A binder for this site on a CptIN family toxin from Weissella, part of a type III toxin-antitoxin system, had to cover hydrophobic side chains on helices and strands while accommodating the charged groups and exposed backbone of neighboring loops. All structures and binding effects described here were computed, not measured.

Target sequence: MSDSSDFEFGSLVFVADDFFELVNDPFLKTNKGTGHSRPHYFALQDKFESDIFWVVPLSSKIQKFDSIVDRKIQANRPHDGLKKVKIRNREGYLLFQDMFPTRKEYLTEYKQSGKTVQLKENNDLNELTKQAYAVVGLLMKGVKFNKT

Starting binder, a 94-residue minibinder: MKKKDKELLEKKARKLIKVARKIVNDPKASEEEKEIARNLIRFAMYLLVFGPEVKKYEGYFYRALDEFLEGSKNKGLPPEVQKLLREIRRILRR

Folding the sequences together gives this model.
């Protein structure tokens, strides 16, 4: 029996290159090049029993995103699209602003030392899930003709 | 949805991305035109991702299509975009 926590939402996954080739969307953050793949946070399944899964790119560039968040705070601008998280003994940034949907068939487990990585180990999963739902709503509502 | 219709939907979505990418990359396009093109790319990407289950989401896609088609009448977006959007709407109704 497969371990449901190894591939459930709340874990880290990889998104296959075939997905990025399928959608050909230049605004998605792809894997970082040959031999390197970007982990993604599997944030939620879109509908019950759907194969549509929403994922959030993870970045290790802490200084970069700390600086961006600080500038947004000083400018009194929203910064909730960038969330610092703890992953075992290190930090990462979840880039909710770059969140996108994919299908289960393009996802594989991200493992460290042979084990899946679950963000609930060091983070409030309910908070992350609420953030994901809010961002999905905004992203989908943003698909419209214009703003002016 | 029939297999032929799913394949045609995918083809039209991919063409819509191609056309919209040309607008995003066109230095003569206004900021407004580029923003509309980015929204078209996201719409088409969602069609590609949701395609196998698109009937579960058809209310969303109908609303988005109606907004694009109504807006494009007023902004003079390329006729090719309007044609693609109408074709996508027709396929979804099958």
């Amino acid at each position: 029996m497969s371990d449901s926590s190894d591939f459930e939402f709340g874990s880290l996954v990889f998104v296959a290159d075939d997905f990025f080739e399928l959608v050909n969307d230049p605004f998605l953050k792809t894997n970082k090049g040959t031999g390197h793949s970007r982990p993604h946070y599997f944030a939620l399944q879109d509908k019950f029993e759907s194969d549509i899964f929403w994922v959030v790119p993870l970045s290790s560039k802490i200084q970069k995103f700390d600086s961006i968040v600080d500038r947004k705070i000083q400018a009194n601008r929203p910064h909730d699209g960038l969330k610092k998280v703890k992953i075992r003994n290190r930090e990462g940034y979840l880039l909710f602003q770059d969140m996108f949907p994919t299908r289960k068939e393009y996802l594989t487990e991200y493992k460290q030392s042979g084990k899946t990585v679950q963000l609930k180990e060091n983070n409030d999963l309910n908070e992350l899930t609420k953030q994901a739902y809010a961002v999905v709503g905004l992203l989908m509502k943003g698909v419209k003709f214009n703003k002016t | 949805m029939k297999k032929k219709d799913k394949e045609l939907l995918e083809k039209k979505a991919r063409k819509l991305i191609k056309v919209a990418r040309k607008i995003v990359n066109d230095p003569k396009a206004s900021e407004e035109e580029k923003e509309i093109a980015r929204n078209l790319i996201r719409f088409a990407m969602y069609l590609l991702v949701f395609g196998p289950e698109v009937k579960k989401y058809e209310g969303y896609f109908y609303r988005a299509l109606d907004e694009f088609l109504e807006g494009s009448k007023n902004k003079g977006l390329p006729p090719e975009v309007q044609k693609l959007l109408r074709e996508i709407r027709r396929i979804l109704r099958r």

Each mutant was built from and compared with the template, the best design up to that point. Swaps always refer to the binder.

## Mutant 1

R21E, N39L and F43Y: predicted binding deteriorated sharply, and no reliable complex was modelled. In the template, binder Arg21 (helix 1) hydrogen-bonded to target Asn24. On helix 2, Asn39 bonded to the backbone of target Lys144, which a leucine side chain cannot do, and Phe43 lay against target Val143. No single swap could be blamed.

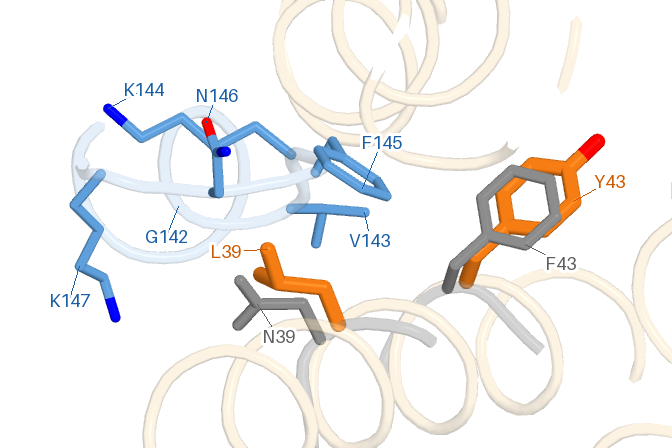
N39L and F43Y laid onto the template's pose near target Val143 and Lys144, with old side chains gray, new ones orange and target residues blue. Only one of the repeated predictions is pictured each time, with dashes for its possible hydrogen bonds; the description keeps to bonds found in a majority of the models.

## Mutant 2

In the R21W, K56W variant, the predicted interaction was greatly weakened, leaving the pose uncertain. Binder Lys56 (helix 3) had only grazed the target, whereas Arg21 had both bonded to target Asn24 and rested on Pro26. A rigid indole may have been a poor substitute for that flexible donor.

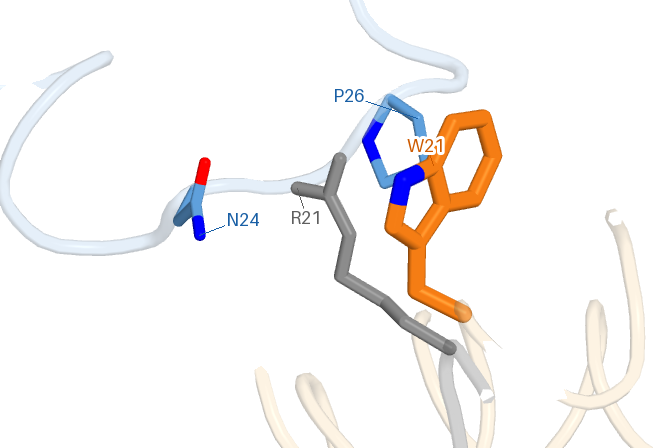
R21W beside target Asn24 and Pro26.

## Mutant 3

I36K with V49Y was predicted to reduce affinity severely, and the binder could not be placed reliably. On helix 2, Ile36 had touched target Phe145, and Val49 had nestled among target Phe19, Ile52, Pro101 and Thr102. The swaps put charge at one hydrophobic contact and bulk at the other.

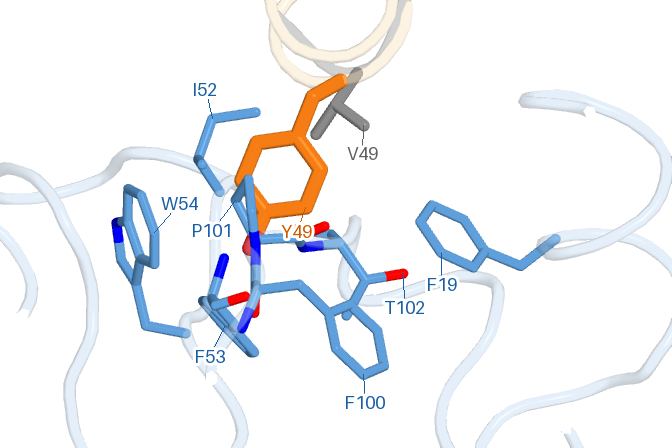
V49Y laid onto the template's pose among target Phe19, Ile52 and Pro101.

## Mutant 4

E53L, Y57L and S72G: predicted binding fell steeply, with no dependable pose. On helix 3, Glu53 and Tyr57 had hydrogen-bonded to target Ser50, and Tyr57 also to target Asp46. Leucines cannot supply these bonds, and glycine at the peripheral position 72 may have loosened the helix.

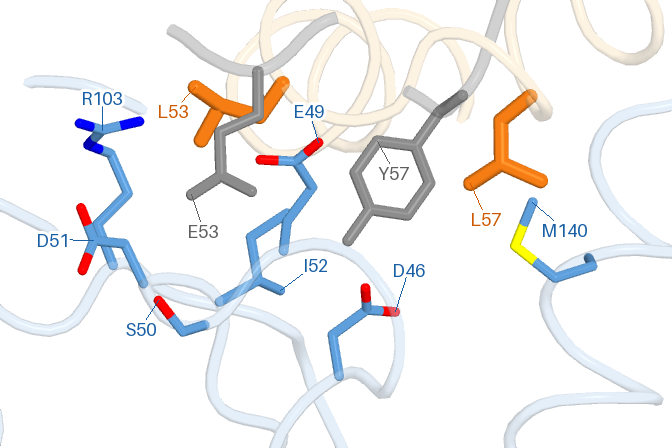
E53L and Y57L near target Asp46, Ser50 and Asp51.

## Mutant 5

In the I17M, R38M, V49E variant, the modelled interaction was much weaker and its geometry unresolved. Binder Ile17 had made only marginal contact, and Arg38 had leaned on target Phe27. Placing a carboxylate in the largely nonpolar pocket around Val49 was plausibly the costliest change.

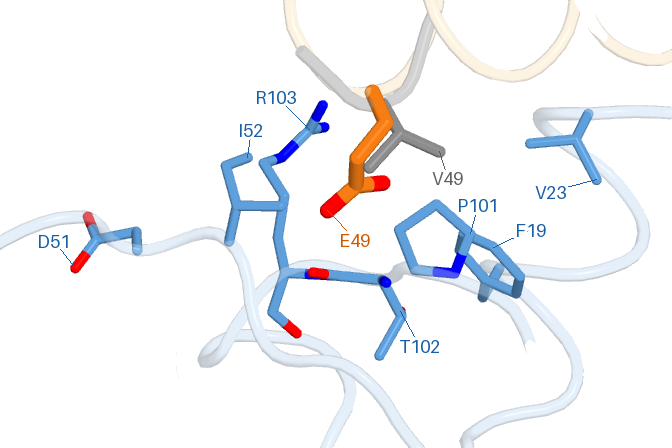
V49E laid onto the template's pose near target Phe19, Ile52 and Pro101.

## Mutant 6

R21E, E32K and E67M together strongly reduced predicted affinity, and no credible pose emerged. Binder Glu32 had lacked a steady partner, and Glu67 had merely brushed the target loop around Lys144. As in mutant 1, suspicion fell on the charge reversal at position 21, which removed the donor to target Asn24.

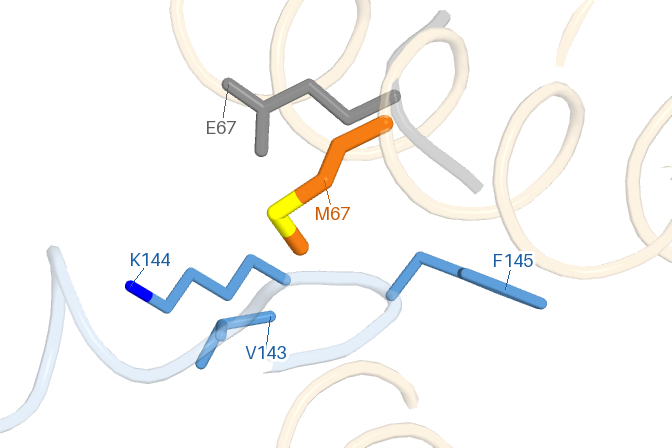
E67M laid onto the template's pose beside target Val143, Lys144 and Phe145.

## Mutant 7

M45I, V49Y and Y60R: predicted binding dropped far below the template's, without a trustworthy pose. Binder Met45 (helix 2) had contacted target Val23 and Pro101, while Tyr60 (helix 3) had covered target Met140 and bonded to its backbone. Tyrosine may again have overfilled the pocket at position 49, though it was never tested alone.

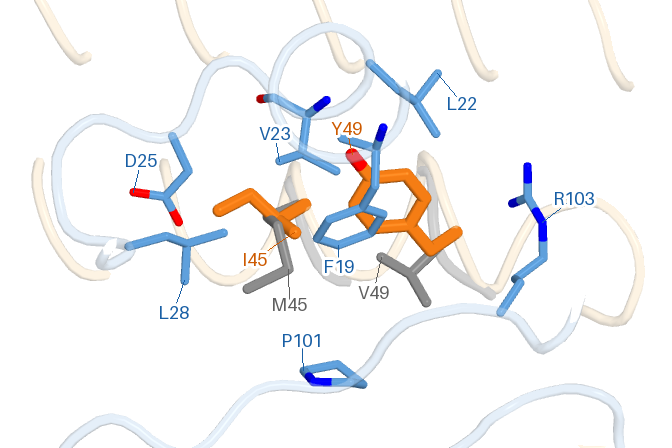
V49Y and M45I laid onto the template's pose near target Phe19, Val23 and Pro101.

## Mutant 8

In the N39Q, F50M, Y60H variant, the predicted interaction was weakened. Binder Met50 (helix 2) kept the phenylalanine's contacts with target Ile52, Pro101 and Met140 and added Trp54. However, Gln39 and His60 no longer hydrogen-bonded to the backbone of target Lys144 and Met140, respectively, which probably mattered more.

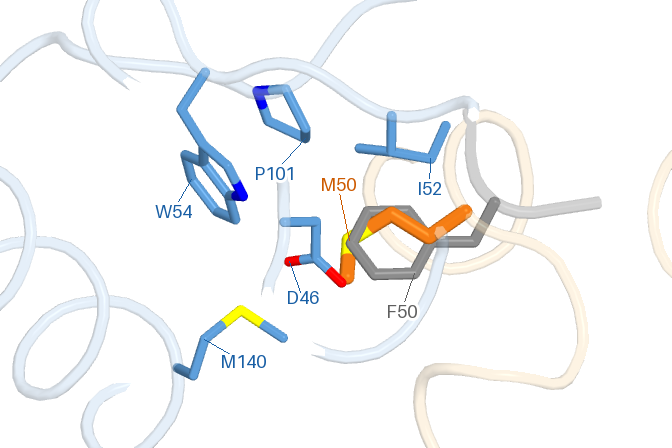
F50M among target Ile52, Trp54, Pro101 and Met140.

## Mutant 9

L48F with F50N was strongly affinity-reducing in the prediction, and the binder's placement became doubtful. Binder Leu48 (helix 2) had rested on target Val23, where a ring may have been too bulky. Asparagine at position 50 brought a polar amide to a hydrophobic patch.

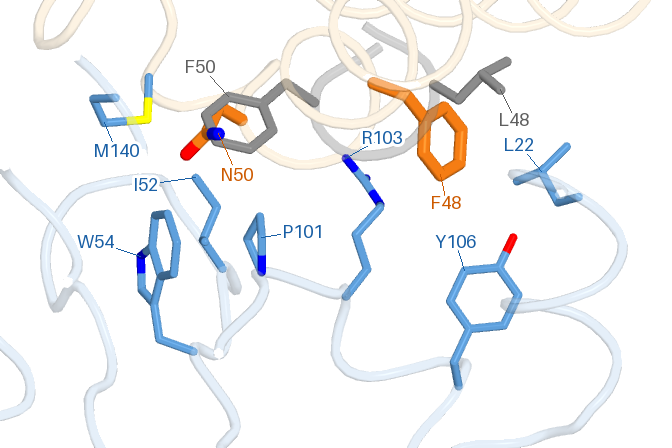
L48F and F50N near target Leu22, Ile52 and Pro101.

## Mutant 10

Y46W, E53S and F68S: predicted binding deteriorated. The pose shifted, with binder Trp46 (helix 2) staying on target Trp54, Pro101 and Met140 but exchanging Val143 for Leu139. Binder Ser53 bonded to target Glu49 instead of Ser50. Ser68 (helix 3) gave up the phenylalanine's hold on target Val143, Lys144 and Phe145, a likely cost.

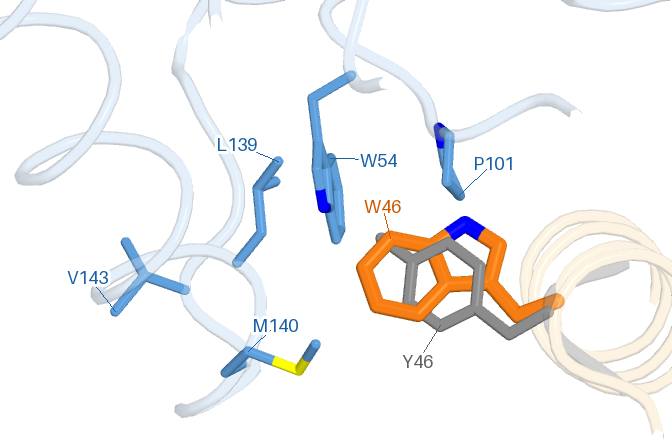
Y46W beside target Trp54, Pro101, Leu139 and Met140.

## Mutant 11

In the E10N, Y57F, G71L variant, the computed interaction was weakened. Position 10 stayed clear of the target, and binder Leu71 gained packing against target Phe145. Phe57 lacked the hydroxyl that had bonded to target Asp46 and Ser50, which, as in mutant 4, suggested a need for polar character there.

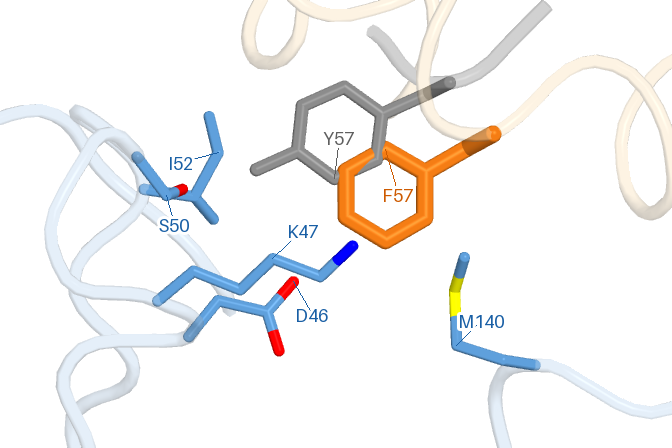
Y57F near target Asp46, Ser50 and Met140.

## Mutant 12

Y46L with F68M greatly reduced predicted affinity. In a shifted pose, binder Leu46 retained only target Pro101, losing Trp54, Met140 and Val143, while Met68 retained only target Phe145. The aliphatic side chains apparently could not cover the surface that the rings had spanned.

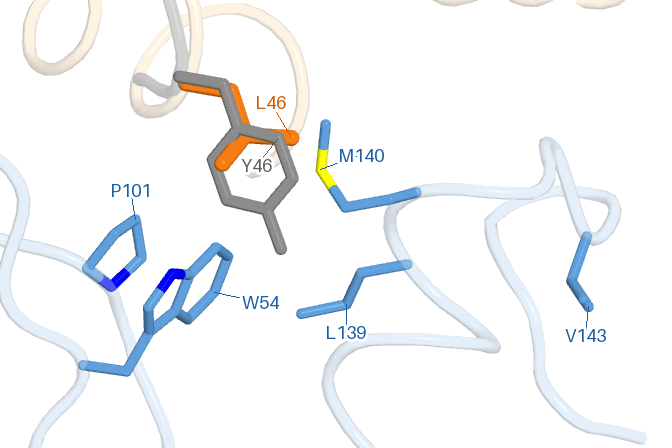
Y46L near target Trp54, Pro101 and Met140.

## Mutant 13

R14Q, L48I and A64I: predicted binding improved. Binder Gln14 (helix 1) preserved the hydrogen bond to the backbone of target Leu22. Ile48 lost a backbone bond to target Arg103 but touched Leu22 as well as Val23, and Ile64 (helix 3) packed against target Val143, which alanine had scarcely reached. Closer hydrophobic fit plausibly explained the gain, although no swap was isolated. All three entered the template.

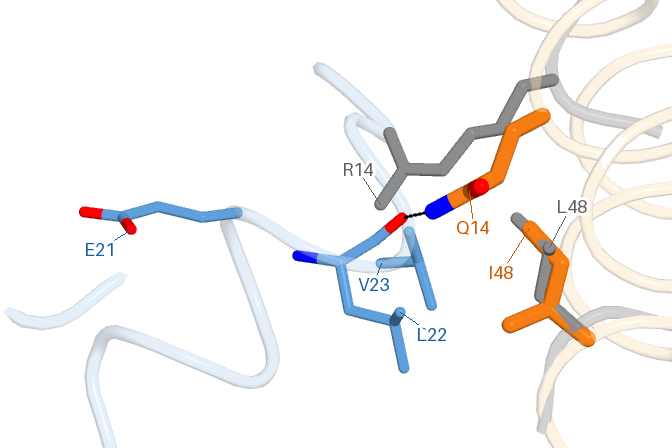
L48I and R14Q beside target Leu22 and Val23.

## Mutant 14

In the Y60L, E67N variant, the predicted interaction was weaker than in the new template. Binder Leu60 still touched target Met140 but could not bond to its backbone. Glu67 had by now come to lie on target Lys144 and Phe145, bonding to the latter's backbone, and the shorter asparagine hardly reached either.

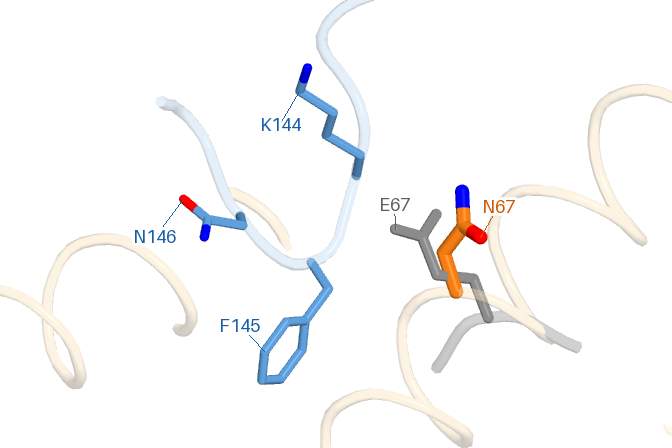
E67N beside target Lys144, Phe145 and Asn146.

## Mutant 15

Y60T with E67A also reduced predicted affinity. Binder Thr60 kept contact with target Met140 without the hydrogen bond, and Ala67 only skimmed the target loop. Both positions seemed to need enough length to bring a polar group to the target backbone.

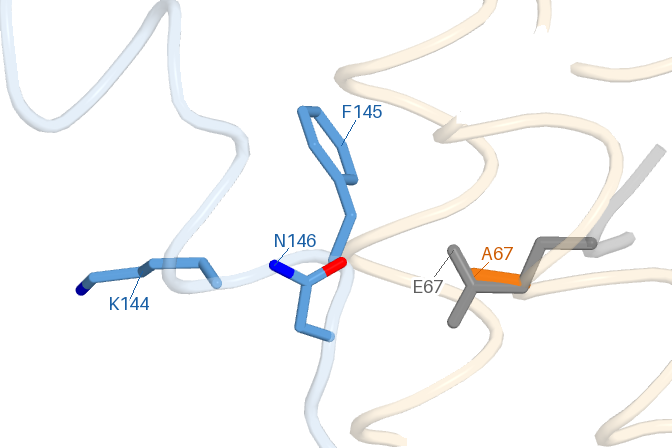
E67A beside target Lys144, Phe145 and Asn146.

## Mutant 16

M45Y and F68L: predicted binding deteriorated sharply. Binder Tyr45 added target Asp25 and Leu28 to the methionine's partners, but Leu68 lost steady contact with target Lys144 and Phe145. Removal of that ring was the likelier cause, consistent with mutants 10 and 12.

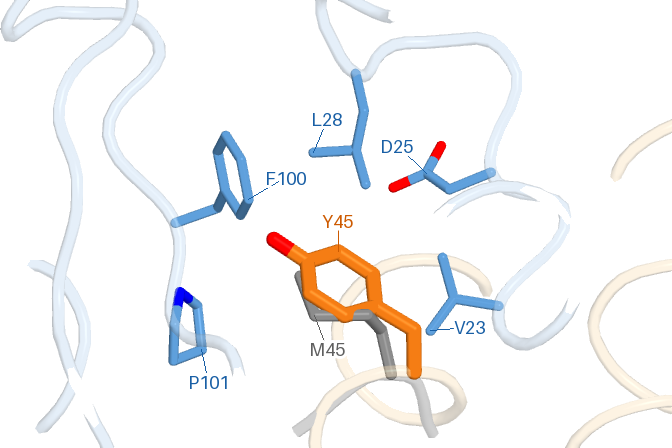
M45Y among target Val23, Asp25, Leu28 and Pro101.

## Mutant 17

In the M45Y, F50M variant, the predicted interaction was strengthened, and both swaps were kept. The pose shifted, and binder Tyr45 spread across target Phe19, Val23, Leu28, Phe100 and Pro101 while hydrogen-bonding to Asp25. Met50 left target Trp54 and Pro101 for Phe48 and Glu49, keeping Ile52, and binder Arg21 traded target Asn24 for a salt bridge with Asp25. Each swap had appeared in a poorer mutant, so the benefit may have depended on their pairing or on retaining Tyr60 and Phe68.

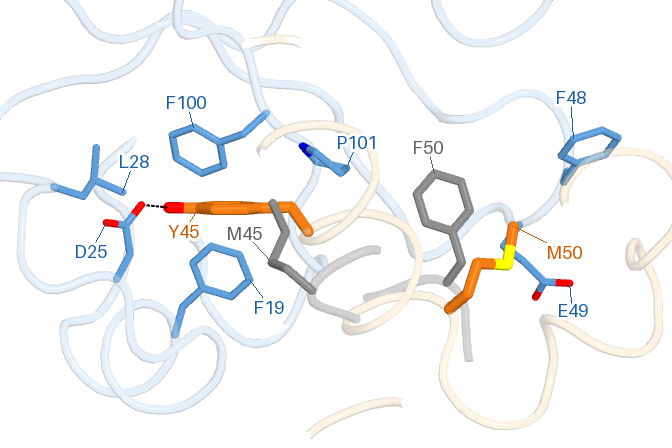
M45Y and F50M near target Phe19, Asp25, Phe48 and Pro101.

## The resulting design

Mutant 17 was the best design overall, with a confidently modelled interface. It carried R14Q, M45Y, L48I, F50M and A64I.

Final sequence: MKKKDKELLEKKAQKLIKVARKIVNDPKASEEEKEIARNLIRFAYYLIVMGPEVKKYEGYFYRILDEFLEGSKNKGLPPEVQKLLREIRRILRR

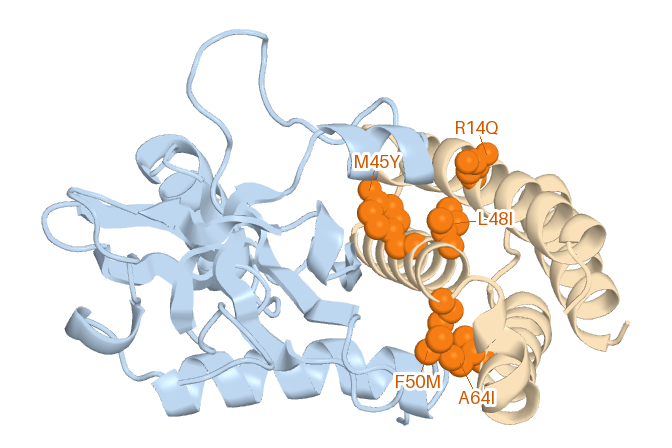
The final complex, with the target pale blue, the binder pale orange and side chains that differ from the start as orange spheres.

The predictions favored a hydrophobic core on binder helix 2: a compact valine at 49 against target Phe19, Ile52 and Pro101, isoleucine at 48 on target Leu22 and Val23, and a flexible methionine at 50. Tyrosines at 45 and 46 combined broad packing with hydrogen bonds to target Asp25 and Asp46, respectively. On helix 3, the favored residues were Ile64 and Phe68 for packing near target Leu139 and Val143, Tyr57 and Tyr60 for hydrogen bonding, and the long Glu67. On helix 1, Gln14 bonded to the backbone of target Leu22 and Arg21 paired with target Asp25.

The predictions disfavored bulk or charge at binder position 49, a polar amide at 50, replacement of Arg21, and loss of the hydroxyls at 57 and 60 or the rings at 46 and 68. Because every mutant combined swaps, these preferences remained inferences.